# Swap by swap: a minibinder against ribosomal protein bS20

The target was small ribosomal subunit protein bS20 from a Phycisphaerales bacterium.

Target sequence: MAHSLSSKKRIRQNTKRRALNRARKSALKGKVRAVTEAFVHRQVGEAEKNLHEAIRALDRAASRGTVHRNAAARKKSRMVRRLASEKSKAASA

Starting binder: PIEESERELERVLRRLSPEEAEGYRRAVRAARRSGMSPEAFQLSLDVMIEAAEEVAEERAREAAQ

Here is the predicted structure of the unmutated complex.
């Protein structure tokens, strides 16, 4: 059964906030992919242009903390995977 | 920390083609030389890791088809 109306409002607000952060993160990923794709195709001039644009966007996002929370969550997930890998290695030793 | 993210990225890059992996490595070198803040560099690495993971997953799906 659903909780109180206050609980539903909080869930909706959190969902909207996560959606906004996902959209901002997706835009950053697009700018970063543009840099790597230009390097892959050996378009150095285009890569430099895209890099300047990506740097400005990354600096703004870092000062806002927009992607900071997602980075922390991903670090926790990577730590869990790394721990499992080390545990498996120790068990086989 | 930045060193952990660099190792994570390299691990993911091994799942990509050599050309794609080199592209990411060049992007990291360029970002490092750009003079961006340590926080921005950390963010760039985390974003690159996520992007590379998506490419690796796309390739895995294509190989399975």

Every structure and binding outcome here was computed, and none was measured in an experiment.

## A27W, A40W, V47L and A51Y

The candidate with binder swaps A27W, A40W, V47L and A51Y was predicted to bind worse than its parent, the starting design. In the parent, binder A40 lay against target D59 and binder V47 against target K29 and V32, while binder A27 and A51 only grazed the surface. With all four enlarged, no reliable binding mode emerged. Crowding was a plausible cause, though no single swap could be blamed.

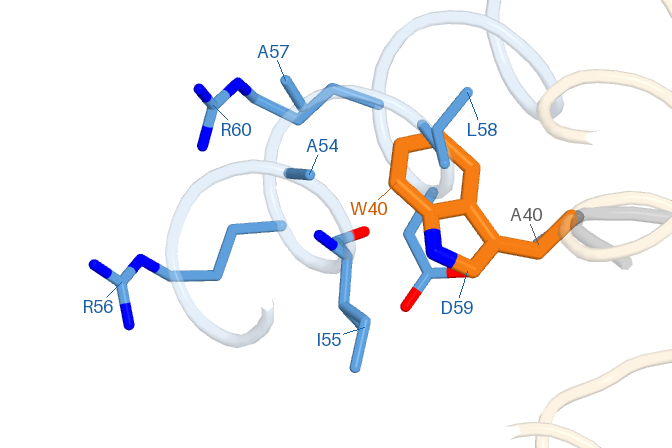
A40W overlaid on the parent's pose near target I55, L58 and D59, with the old side chain gray, the new one orange and target residues blue. Throughout, dashed lines are the polar contacts of just the one model drawn; a bond that most other predictions lack is treated as absent in the text.

## E39D, Q42L and E53F

Together, E39D, Q42L and E53F in the binder's third helix were predicted to impair binding. Binder E39 had only brushed target A62, and the other two had no consistent partner. The candidate could not be placed with confidence, a loss those sparse contacts did not explain.

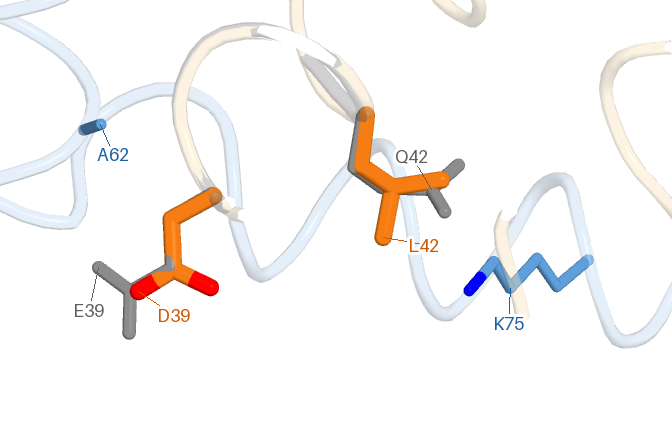
E39D and Q42L overlaid on the parent's pose, with target A62 and K75.

## Y24F, R26Q and A40G

Combining Y24F, R26Q and A40G gave worse predicted binding. The original residues had rested on target T36, F39 and D59, respectively, and their replacements yielded no dependable complex. Glycine removes a methyl group and tends to loosen helices, which may have contributed.

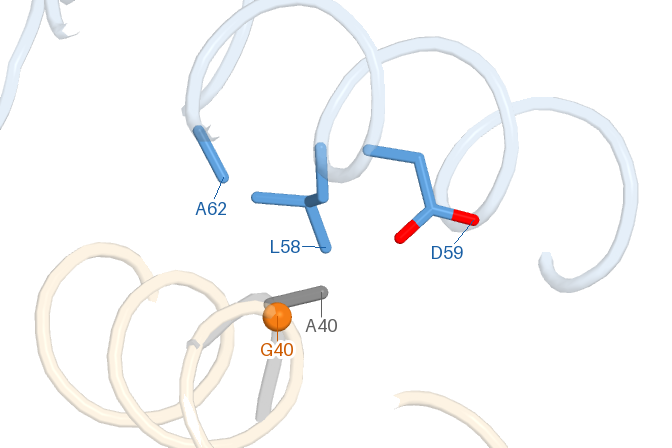
A40G overlaid on the parent's pose beside target L58, D59 and A62.

## Y24F

On its own, Y24F was predicted to impair binding, so the starting design remained the parent. The tyrosine, in the binder's second helix, had leaned on target T36, and removing its hydroxyl left the binding mode uncertain. The hydroxyl apparently mattered in this background, although the contacts did not show why.

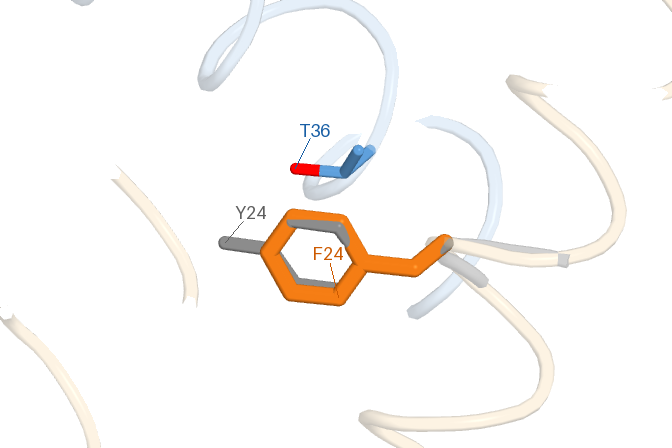
Y24F overlaid on the parent's pose next to target T36.

## A27M

With A27M alone, the candidate was predicted to bind far better, and it became the parent. Alanine at this second-helix position had scarcely reached target V35, T36 and F39. Methionine nestled against target V32, V35 and L51, suggesting that a long, flexible, nonpolar chain filled space that alanine had left open.

The binder also shifted. Its Y24 gained target V32, its A30 gained target I55, and its M36 moved from target I55 to D59. Binder S34 and A40 drew back from target I55 and D59, respectively.

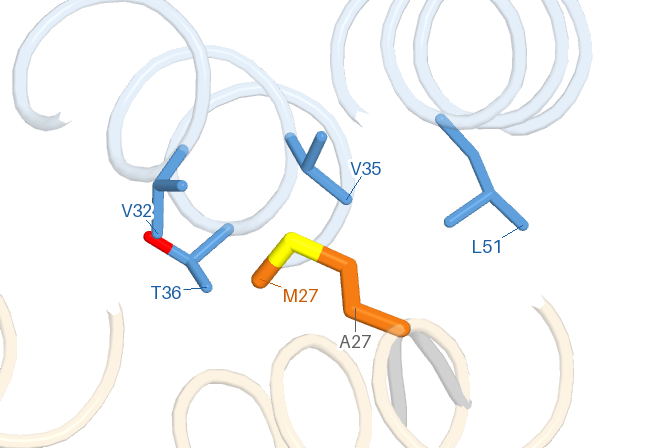
A27M with target V32, V35, T36 and L51, the old binder overlaid on the new pose.

## E8S, M27R and I49L

The swaps E8S, M27R and I49L were predicted to impair binding severely, and no convincing complex remained. Binder E8 had formed a salt bridge with target R78, which serine cannot make, while binder I49 had no regular partner. M27R put a charge where methionine had met target V32, V35 and L51. Burying charge among hydrophobic groups is costly, making this swap the likeliest cause, though it was not tested alone.

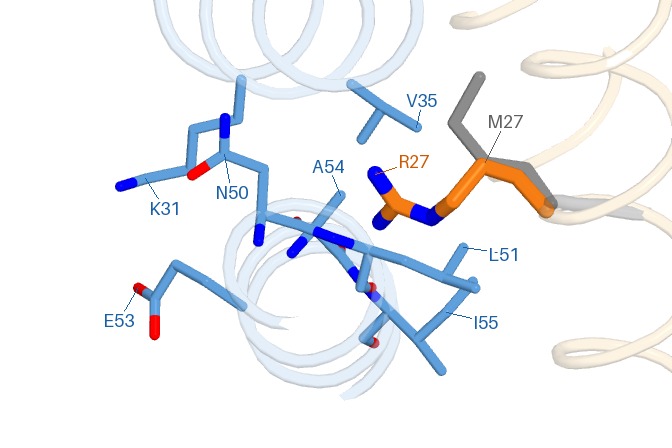
M27R overlaid on the parent's pose near target V35, L51 and I55.

## G23A, Y24F, L43Q and A51V

Predicted binding improved with G23A, Y24F, L43Q and A51V, and all four were carried forward. Binder G23 had only skimmed target V35, T36 and F39, whereas alanine sat against all three and is also the better helix former. Binder V51 kept alanine's partners, target K29 and V32, while offering more nonpolar surface.

Some contacts disappeared. Binder F24 kept target T36 but lost V32, and binder Q43 kept target A62 but lost A61. Binder E54 and V55 also stopped packing against target K29 and R33, respectively. No swap could take sole credit, but Y24F, unfavorable alone in the starting design, was evidently tolerated in this company.

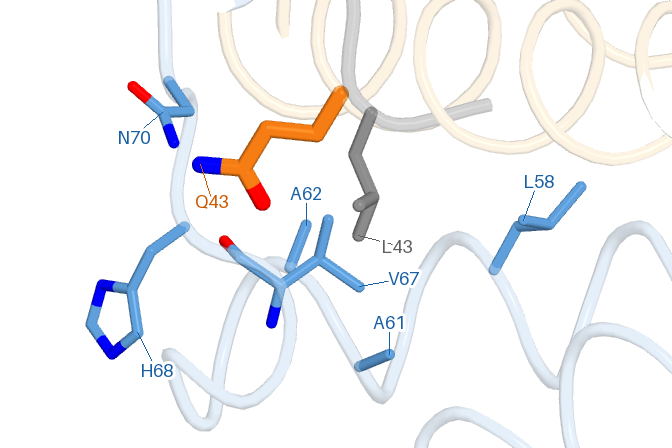
L43Q among target L58, A61, A62 and V67.

## E22Y, S34Q and E53I

E22Y, S34Q and E53I left predicted binding about the same, and the parent was kept. Binder Y22 lay on target F39 as glutamate had. Binder Q34 reached farther than serine, meeting target I55 and hydrogen bonding to target D59, but E53I removed a salt bridge to target R81. The pose shifted, with binder R26 leaving target F39 for E48 and L51, and binder M36 gaining target L58. Gains and losses may have cancelled.

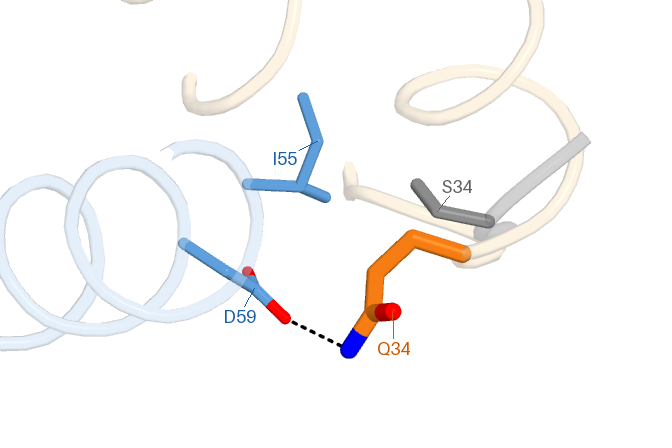
S34Q beside target I55 and D59.

## A23G, Q43L and V47I

A candidate carrying A23G, Q43L and V47I was predicted to bind about as well as the parent and was not adopted. Glycine loosened the contact with target V35, T36 and F39, while leucine regained target A61. Binder I47 kept target L58 and traded target L28 for K25 and K29. Either the isoleucine compensated for the two reversions, or binder A23 and Q43 together had contributed little to the earlier gain.

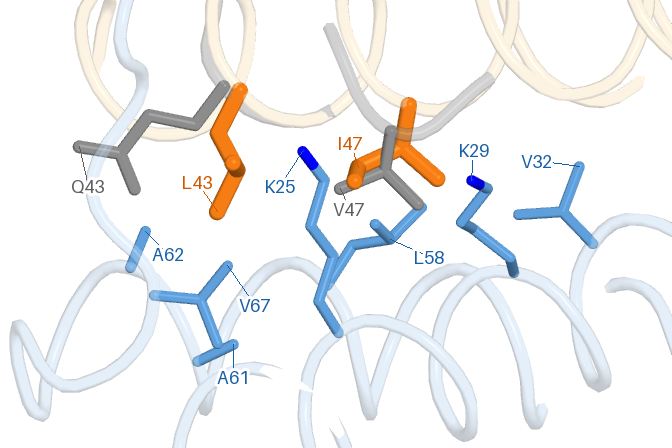
V47I and Q43L with target K25, K29, L58, A61 and A62.

## A23G, S34H, Q43I and V47W

Far worse binding was predicted for A23G, S34H, Q43I and V47W. Binder G23 again hardly reached the target, while binder H34 met target I55 and hydrogen bonded to target D59. Binder position 43 moved from target A62 to V67, H68 and R69, and binder W47 kept target L28 but exchanged L58 for K25 and V67.

Glycine at 23 and a similar hydrogen bond had both appeared in neutral candidates, so suspicion fell on the bulky tryptophan or the branched isoleucine. New contacts alone did not ensure a better prediction.

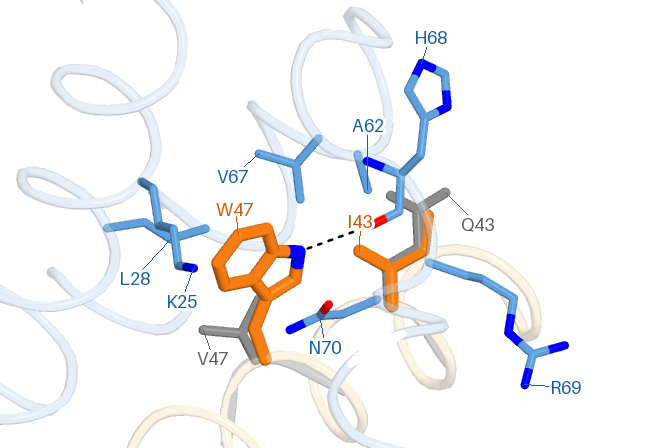
V47W and Q43I with target K25, L28, V67, H68 and R69.

## M27A, V51L and E58R

The set M27A, V51L and E58R was predicted to impair binding greatly. Binder A27 retained target L51 but lost V32 and V35, and the binder sat in a different pose. There, its L51 lay on target V32, V35 and T36, and its R58 paired with target E37, replacing the glutamate's salt bridge to target R33. Given the earlier effect of A27M, losing methionine probably explained much of the decline.

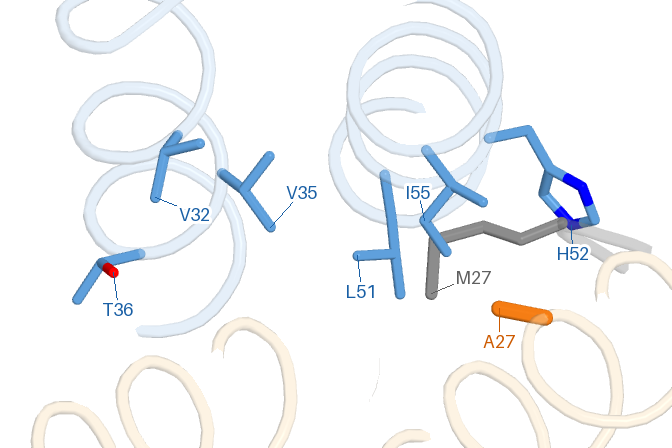
M27A with target V32, V35, T36, L51 and I55.

## S5E, A23N, A31R and E54N

After S5E, A23N, A31R and E54N, the binder was predicted to bind much worse and had no trustworthy placement. Binder S5 had made no lasting contact, but the other swaps offered possible explanations. A23N brought a larger, polar group to target V35, T36 and F39, A31R introduced a charge near target I55, and E54N removed the acid paired with target K29.

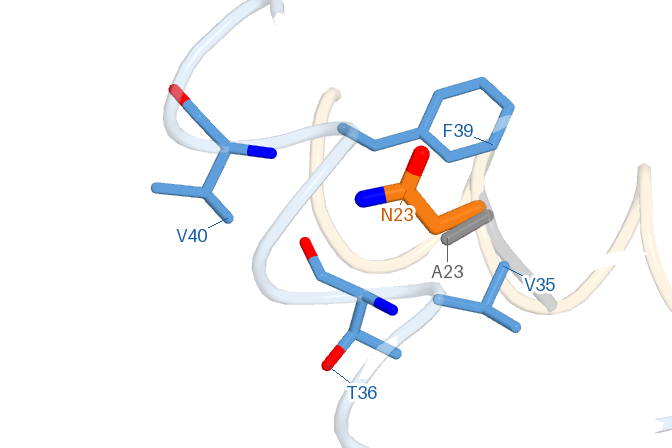
A23N overlaid on the parent's pose against target V35, T36, F39 and V40.

## M27L, A40G, Q43H and V55I

Predicted binding was essentially unchanged by M27L, A40G, Q43H and V55I, so the parent stayed. Binder L27 held target V35 and L51, though not V32. Binder G40 and H43 made only glancing contacts, and binder I55 gained target T36. Leucine therefore seemed a workable hydrophobic substitute for methionine, at least in this combination.

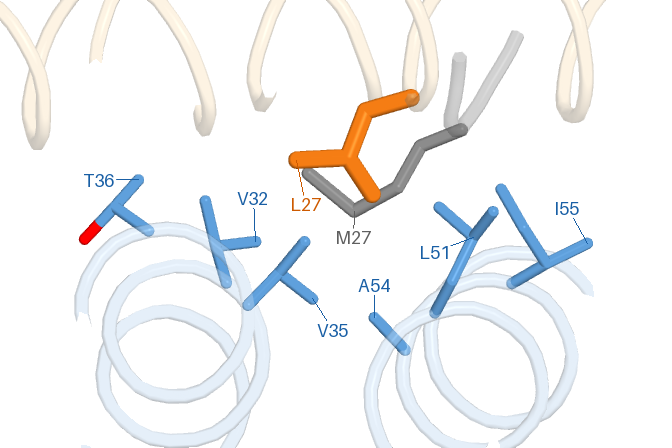
M27L with target V32, V35, L51 and I55.

## E3P, E20Q and R26V

E3P, E20Q and R26V were predicted to improve binding, and this candidate became the parent. Binder position 3 had no stable target contact before or after, and binder Q20 lay on target V40 as glutamate had. Binder V26 kept arginine's contact with target F39 and added target L51. A compact nonpolar residue plausibly suited that patch better, although R26V was never isolated.

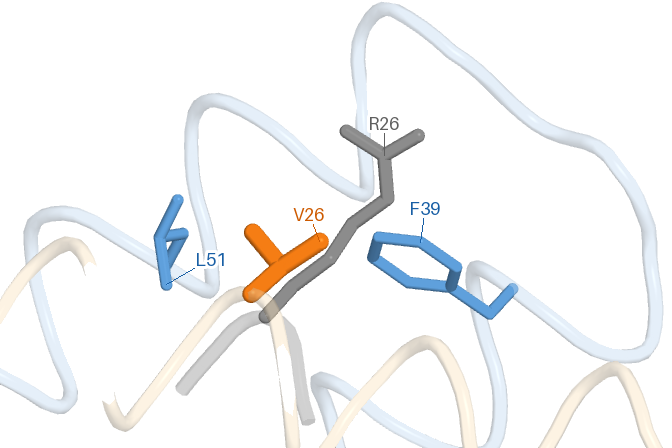
R26V next to target F39 and L51.

## E19Q, A23W, M36V and S44A

The candidate with E19Q, A23W, M36V and S44A was predicted to bind far worse, and its position on the target was unresolved. In the parent, binder E19 formed a salt bridge with target R42, binder M36 touched target D59, and binder S44 touched target L58. Any of these could have mattered, and tryptophan was probably too large for alanine's place against target V35, T36 and F39.

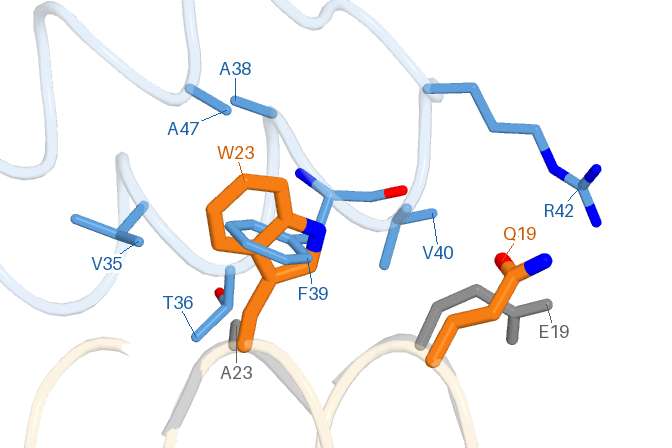
A23W and E19Q overlaid on the parent's pose near target V35, T36, F39, V40 and R42.

## E22Q

E22Q made no appreciable difference to predicted binding and was not retained. Glutamine rested on target F39 just as glutamate had, and elsewhere binder E53 gained a salt bridge to target R81. Tyrosine had made the same contact in a neutral candidate, so charge at binder position 22 appeared dispensable.

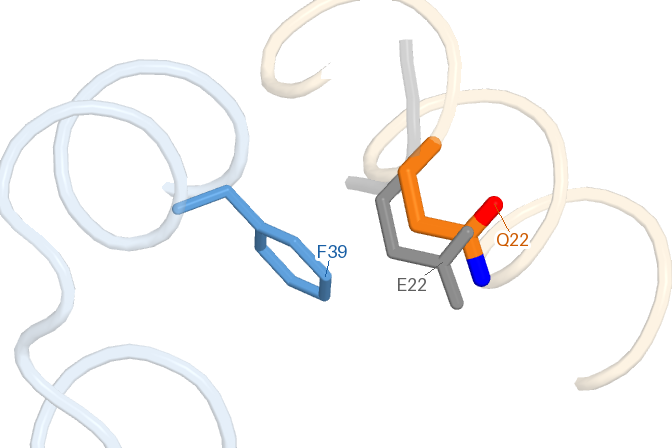
E22Q beside target F39.

## The resulting design

The best design carried E3P, E20Q, G23A, Y24F, R26V, A27M, L43Q and A51V. It was predicted to bind far better than the start, with a confidently modelled interface.

Final binder: PIPESERELERVLRRLSPEQAEAFRVMVRAARRSGMSPEAFQQSLDVMIEVAEEVAEERAREAAQ

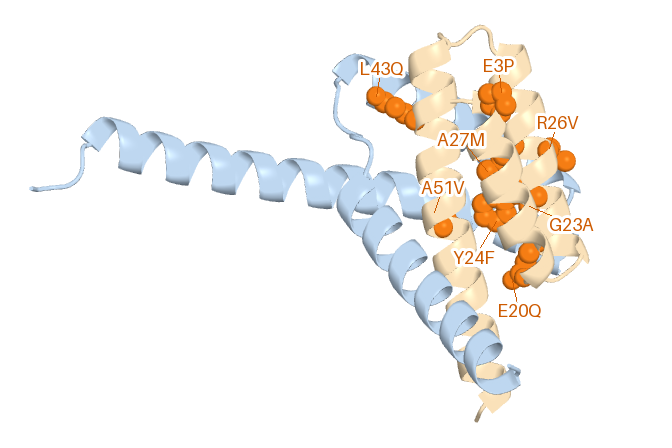
The whole final complex, with the target pale blue, the binder pale orange and side chains that differ from the start as orange spheres.

## What this target wanted from a binder

The predictions favored a nonpolar face on the binder's second helix, set against target V32, V35, F39, L51 and I55. The clearest evidence was for methionine at binder position 27, with leucine a possible alternative. Around it, the best design placed small A23 and A30 and compact V26, although none of these was tested alone.

On the binder's third helix, modest hydrophobic residues fitted: V47 against target L28, L58 and V67, and binder V51 against target K29, V32 and R33. Acids complemented the basic residues nearby. Binder E50, E54 and E58 formed salt bridges across target K25, K29 and R33, and on the second helix, binder E19 paired with target R42.

The predictions disfavored alanine at binder position 27. They also went against candidates with arginine or tryptophan there, asparagine or tryptophan at 23, tryptophan at 47, or loss of the acids at 19, 54 or 58. Those swaps all came in combinations, so each stood as a likely risk to avoid, with its individual cost unknown.